# Single replacements in a nanobody against Ninein-like

The target is Ninein-like from Amniota, possibly a single domain of the protein. Its site is a largely hydrophobic helical surface with adjoining loops.

Target sequence: MDEAEQDQYEARLKELFDSFDGTGTGSLGREELADLCHVLHLEEVAPALQQTLLRGNLLGRVHFDQFKEALILILSRTLSNEEPFQEPALEDAGQ

Starting nanobody: QVQLQESGGGLVQPGGSLRLSCAASGYDPLILIDNWVRQAPGEGREWVSGIILIDFNTYYADSVKGRFTIARDNVKNTLYLLMDSLKSDDTAVYYCARSSVGIRRRSSYHYWGQGTQVTVSS

This is the structural model for those sequences.
């Protein structure tokens, strides 16, 4: 809600993104992106992220704004009515 | 490290209103969704509402749309659930929970509060 707090979350995410940038170009390749997804616990959605961001171009590179927008899109689909989420089953002790 | 503490539950008559709060300490950049999850007597846990921490868009289960509002005070790191037009079916323990990407499995939630009881009864 507060603009300053929103910037802190995005800034922290960008800092993490940049920590995987081995080339210093402001972008991640396929392997670096996969490593970032692992750290963020995004493995369930990583194939969809890679398809959206790379579109089969295994040599492609991804800048932070592209990553952020794709992540938001995938999260919105997870939370939206596009999936049949009528009875969440919290079966695992996942803490 | 994140620790979560709910408050604001109680006994209310049908048609009444309550506001739940969840104070959080700490930040974890791996957490992207702030959630309310409830568990009615004899039932499994049911996701109620969520907010994406990047863009702050809000989402609701069909059973609560139009009656419940999720909100967040980012300065205080506090999540709210404003519940209006309460029904007996809303009786449950309400938990705040933080997740990275998923909301379907208990393992998707990395942090949980202790829960606060909401009872809707005349």
């Amino acid at each position: 809600m507060d603009e300053a707090e929103q910037d802190q979350y995005e800034a922290r995410l960008k800092e993490l993104f940049d920590s995987f940038d081995g080339t210093g170009t402001g972008s991640l390749g396929r392997e670096e992106l996969a490593d970032l997804c692992h750290v963020l616990h995004l493995e369930e959605v990583a194939p969809a992220l890679q398809q959206t961001l790379l579109r089969g171009n295994l040599l492609g590179r991804v800048h932070f704004d592209q990553f952020k927008e794709a992540l938001i899109l995938i999260l919105s689909r997870t939370l939206s009515n596009e999936e049949p989420f009528q009875e969440p089953a919290l079966e695992d002790a996942g803490q | 490290q994140v620790q979560l503490q709910e408050s604001g539950g109680g006994l209310v008559q049908p048609g009444g209103s309550l506001r739940l709060s969840c104070a959080a300490s700490g930040y974890d950049p791996l957490i992207l969704i702030d959630n309310w999850v409830r568990q009615a007597p004899g039932e499994g846990r049911e996701w109620v509402s969520g907010i994406i921490l990047i863009d702050f868009n809000t989402y609701y289960a069909d059973s609560v749309k139009g009656r419940f509002t999720i909100a967040r005070d980012n300065v205080k790191n506090t999540l709210y659930l404003l519940m209006d037009s309460l029904k007996s079916d809303d009786t449950a323990v309400y938990y705040c929970a933080r997740s990275s990407v998923g909301i379907r499995r208990r393992s998707s939630y990395h942090y949980w509060g202790q829960g606060t009881q909401v009872t809707v009864s005349s």

All structures and outcomes here are computed predictions, and none comes from an experiment. Numbering is sequential along each chain, not by an antibody scheme.

Initially, CDR1 lies against target residues including Y9, R12 and L40, CDR2 covers the helix from K68 to L79, and CDR3 reaches H41, V45 and F85. Each candidate changes one binder residue in the parent sequence, the best design so far.

## F to G at position 56

This CDR2 replacement is predicted to be harmless. Glycine gives up most of the ring's contact with target Q6, which appears dispensable, and the parent sequence stays.

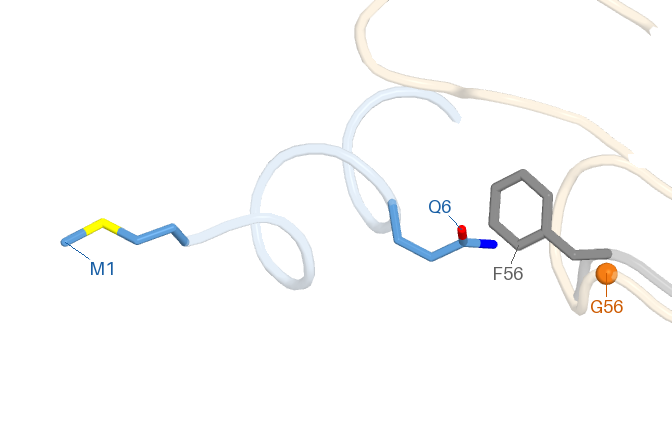
F to G at position 56, with the old side chain gray, the new residue orange, and target M1 and Q6 blue. These views use one predicted model apiece and draw its polar contacts as dashes; the description keeps to bonds found in a majority of the models.

## S to A at position 100

Alanine in CDR3 leaves the score essentially unchanged. Serine only grazes target L40, H41 and L75 in this parent sequence, and alanine grazes L40.

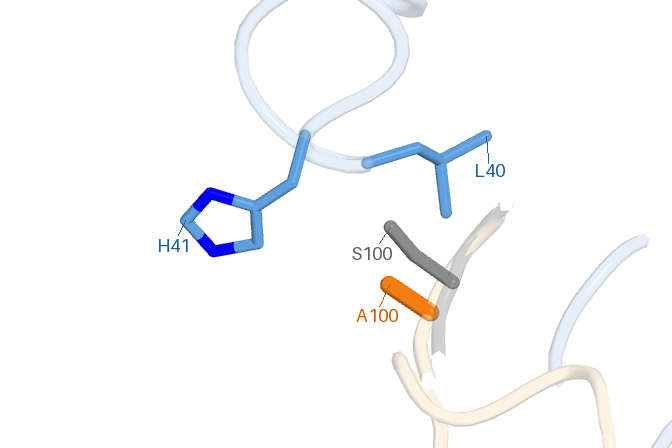
S to A at position 100, with target L40 and H41.

## R to H at position 106

Histidine is superior by the score and is carried forward. In CDR3, arginine rests on target D92 and hydrogen bonds to its backbone, whereas histidine merely brushes F85. Binder W47 gains target L79 while binder V101 loses L75, so the contacts offer no clear explanation.

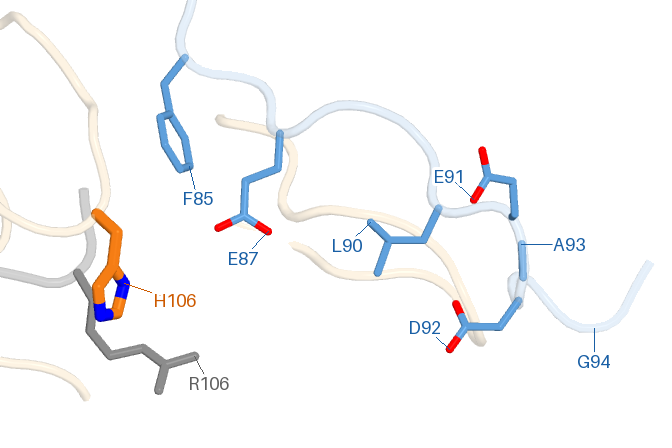
R to H at position 106, with target F85, E87 and D92.

## Y to V at position 59

Valine is predicted to be harmful. The CDR2 tyrosine lies against target S76 and L79, and with valine the complex cannot be modelled reliably. The shorter side chain may fail to reach that helix.

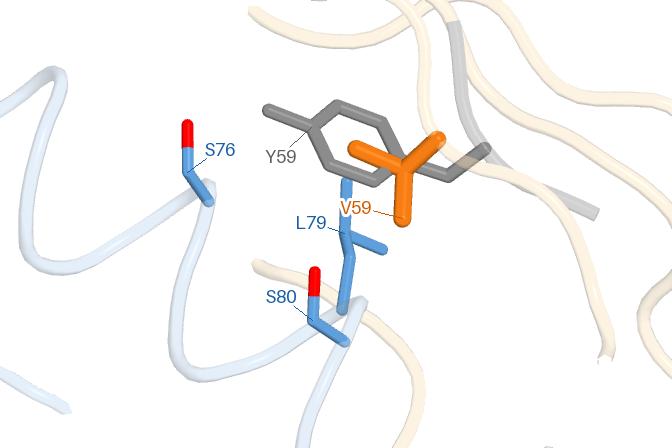
Y to V at position 59, with target S76, L79 and S80.

## I to P at position 31

Proline is predicted to be helpful and enters the parent sequence. Isoleucine has no stable target contact, but the proline backbone hydrogen bonds to target Y9. Neighboring binder L30 trades target V39 for Y9, R12 and L13, although binder Y27 loses R12 and binder I54 loses K68. Proline's rigid ring may hold CDR1 in a shape that fits this helix.

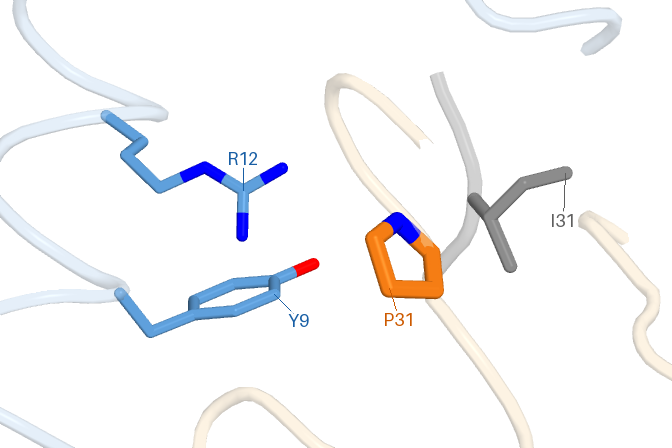
I to P at position 31, with target Y9 and R12.

## P to V at position 31

The valine candidate is inferior by the score, so proline stays. The hydrogen bond to target Y9 disappears, as does the packing of binder L30 against target Y9, R12 and L13. This reversal supports a loop-shaping role that neither branched side chain fills.

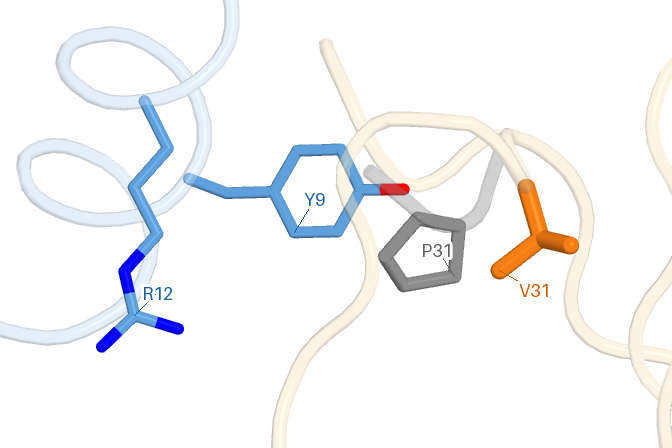
P to V at position 31, with target Y9 and R12.

## I to F at position 52

By the score, phenylalanine is inferior. It keeps isoleucine's contacts with target L75 and L79 and exchanges S76 for I72, but binder I54 and I103 lose target L71 and L79, respectively. The ring may be too bulky for CDR2 to sit closely on the helix.

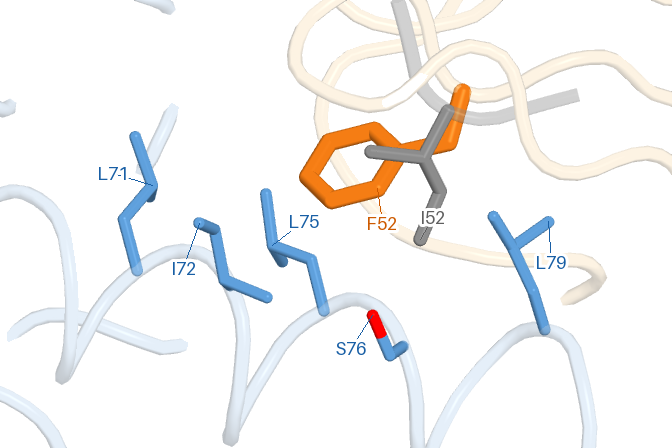
I to F at position 52, with target I72, L75, S76 and L79.

## S to G at position 100

Glycine is predicted to be harmless but is not adopted. Serine now hydrogen bonds to the backbone of target L40 and rests on H41, and glycine loses both contacts. New packing of binder V101 on target I74 and binder I103 on target T78 may compensate.

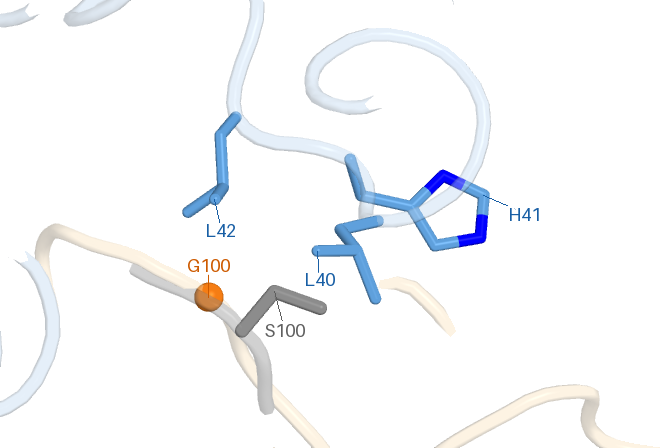
S to G at position 100, with target L40, H41 and L42.

## G to Q at position 102

The glutamine candidate scores level with the parent sequence. The CDR3 glycine skims target T78 and glutamine only skims E44 and T78, so the added side chain seems to find little to hold.

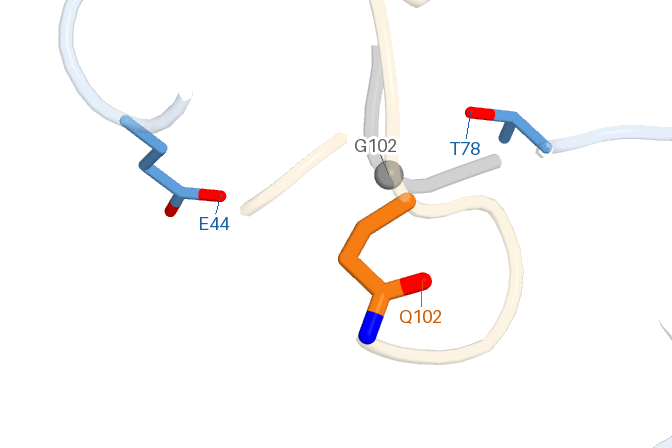
G to Q at position 102, with target E44 and T78.

## G to N at position 102

Asparagine is predicted to be harmless, and glycine stays. A faint contact with target T78 gives way to one with E44. Binder V101 gains target L75 and T78, possibly offset by binder D62 approaching the similarly negative target E82.

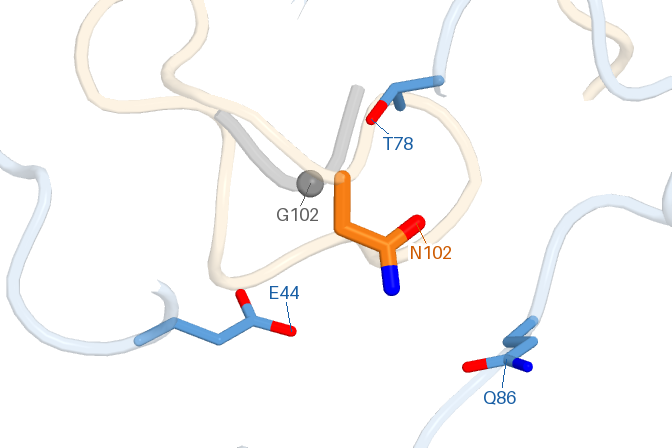
G to N at position 102, with target E44, T78 and Q86.

## I to V at position 103

Valine makes no appreciable difference to the score. Isoleucine lies against target L79 while valine has no lasting contact, suggesting that this CDR3 packing contributes little.

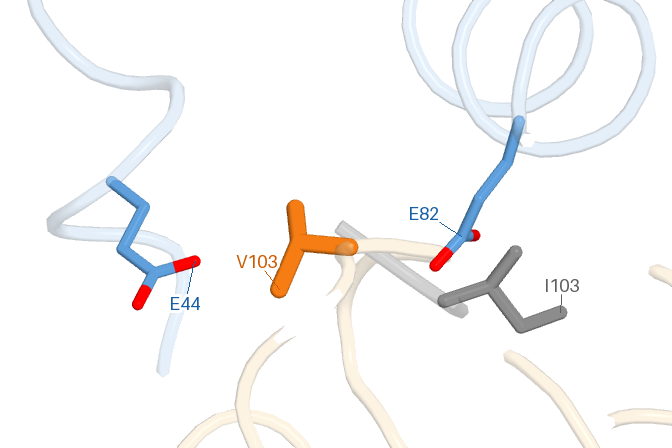
I to V at position 103, with the old binder laid onto the new pose near target E44 and E82.

## I to G at position 103

The glycine candidate is superior by the score and becomes the parent sequence. It gives up target L79 and only brushes F85, but binder I54 gains target L13 and K68, and binder V101 regains L75. Removing a branched side chain may let CDR3 turn more freely and the rest of the interface settle.

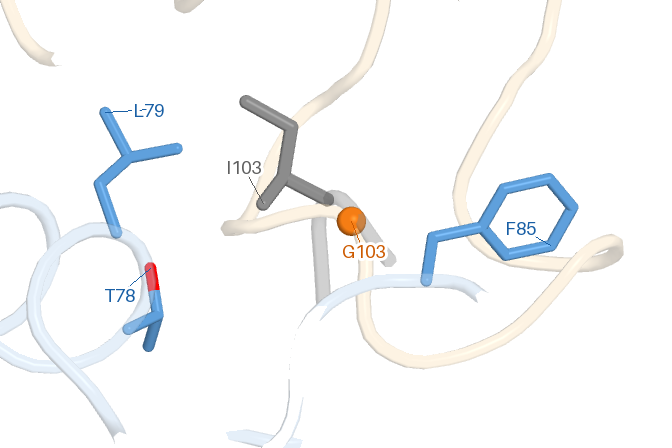
I to G at position 103, with target T78, L79 and F85.

## G to N at position 103

Asparagine is neutral by the score and is not kept. It adds a hydrogen bond to target E44, and binder R104 gains one to the target L79 backbone, while binder V101 loses L75. Like glycine, asparagine suits tight turns, which may explain their similar standing.

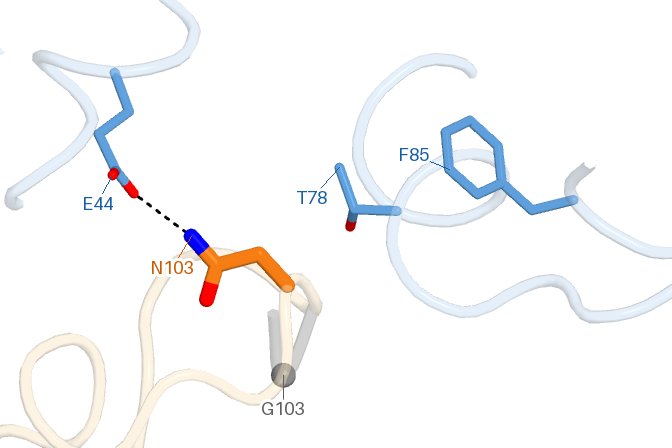
G to N at position 103, with target E44, T78 and F85.

## L to E at position 30

This replacement is predicted to be harmful. Leucine nestles against target Y9, R12 and L13, whereas glutamate hardly reaches V39 and L40. The pose shifts, and binder D28 and P31 lose their backbone hydrogen bonds to target R12 and Y9. A charged group probably fits poorly in this mostly nonpolar patch, despite the nearby arginine.

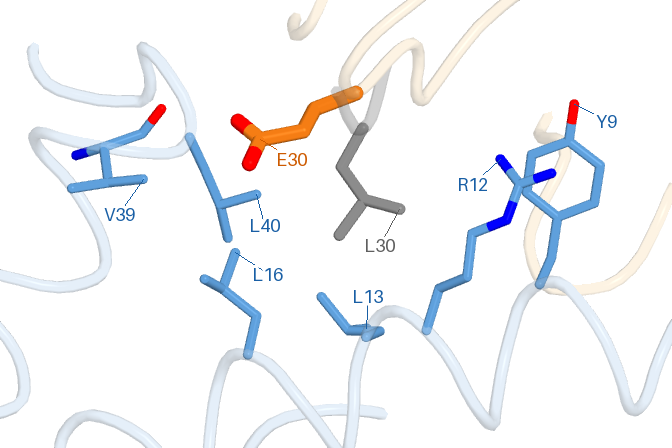
L to E at position 30, with target Y9, R12, L13, V39 and L40.

## D to W at position 55

Tryptophan is far inferior by the score. It keeps aspartate's contact with target I72 and adds K68, but binder I54 loses K68 and L71, and binder V101 loses L75. The large ring may displace its neighbor from the helix, a cost that new contacts from binder P31 and Y59 apparently do not repay.

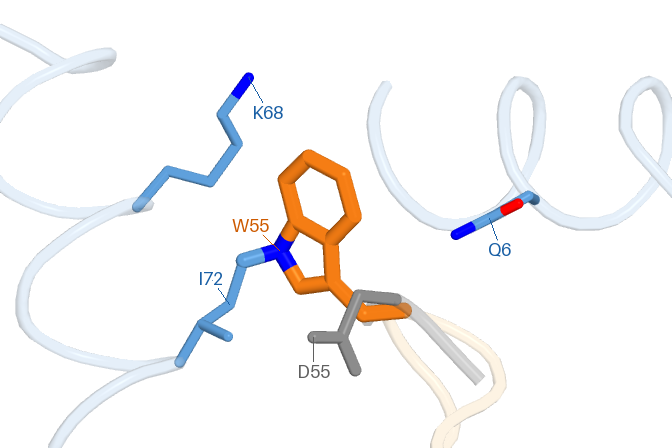
D to W at position 55, with target Q6, K68 and I72.

## V to I at position 101

Isoleucine is predicted to be harmless, and valine stays. The larger side chain retains target V45 and L75 and adds E44 and T78, while binder L32 loses L75. Broader contact brings no evident advantage here.

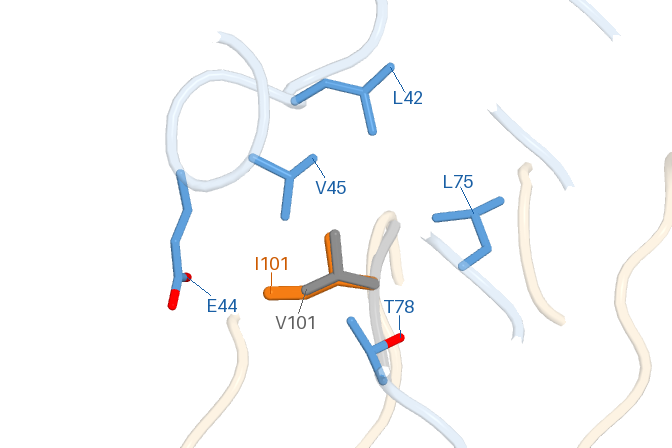
V to I at position 101, with target E44, V45, L75 and T78.

## F to Q at position 56

With glutamine, the score is about the same. Contact moves from target Q6 to M1, with some packing rearranged elsewhere. As with glycine, the aromatic ring appears unnecessary.

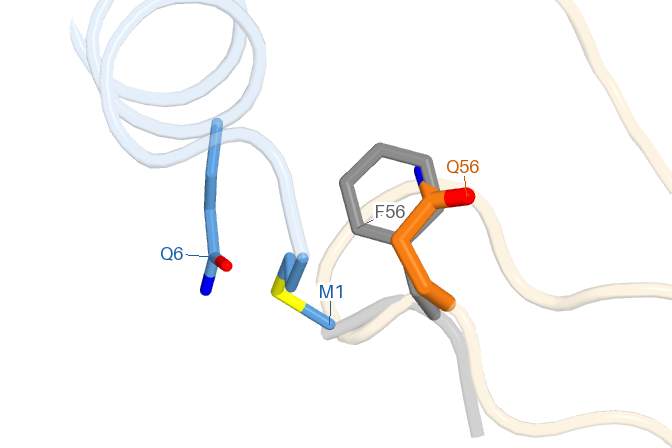
F to Q at position 56, with target M1 and Q6.

## S to G at position 100, alongside binder G103

In this parent sequence, glycine is predicted to be harmful. Serine's hydrogen bond to target L40 and packing on H41 vanish again, and binder G102 also loses its backbone hydrogen bond to target T78. Gains including a salt bridge from binder R105 to target E44 appear insufficient. With glycines already at positions 102 and 103, another may leave CDR3 too flexible.

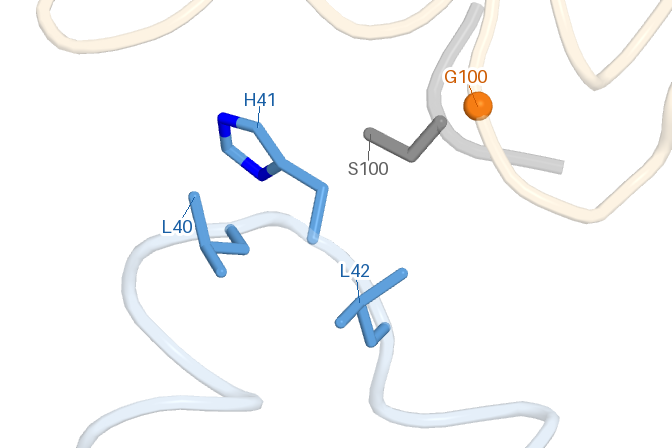
S to G at position 100, with target L40, H41 and L42.

## P to L at position 29

Leucine is superior by the score and is retained. It preserves proline's backbone hydrogen bond to target R12 and adds packing on L16 and V39, while binder L30 also reaches L16. Fuller cover of this hydrophobic patch probably outweighs the contacts lost by binder D28, L32 and I54.

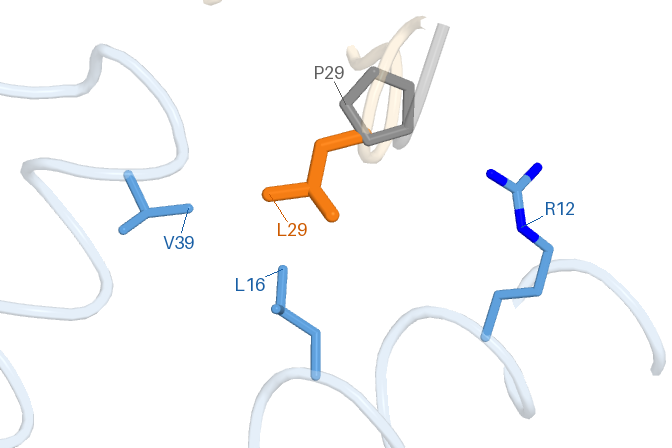
P to L at position 29, with target R12, L16 and V39.

## Final design and target preferences

The best design carries L29, P31, G103 and H106. It is far superior to the start by the score, and its interface is predicted with confidence.

Final sequence: QVQLQESGGGLVQPGGSLRLSCAASGYDLLPLIDNWVRQAPGEGREWVSGIILIDFNTYYADSVKGRFTIARDNVKNTLYLLMDSLKSDDTAVYYCARSSVGGRRHSSYHYWGQGTQVTVSS

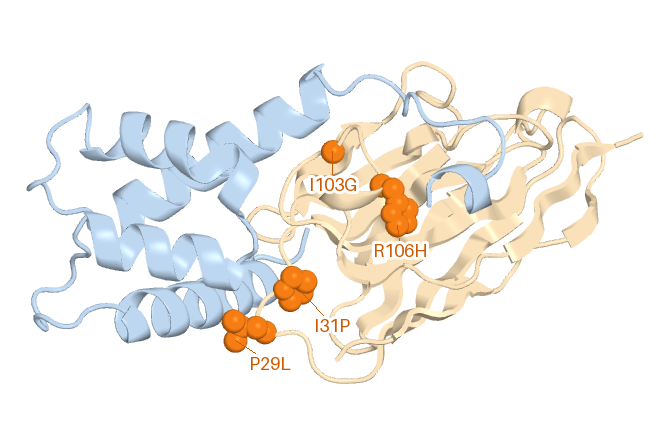
The final complex, with the target pale blue, the binder pale orange, and side chains that differ from the start as orange spheres.

In CDR1, the predictions favor leucines at positions 29 and 30, covering target Y9, L13, L16, V39 and L40, with proline at 31 probably shaping the loop. Along the target helix from K68 to L79, they favor a CDR2 that keeps aliphatic I52 and I54, small D55 and aromatic Y59.

In CDR3, they favor serine at 100 for its hydrogen bond to target L40, valine or isoleucine at 101, glycine or asparagine at 103, and histidine over arginine at 106. Binder positions 56 and 102 tolerate the replacements tried. The predictions argue against negative charge at 30, bulky rings at 52 or 55, valine at 31 or 59, and glycine at 100 once 103 is also glycine.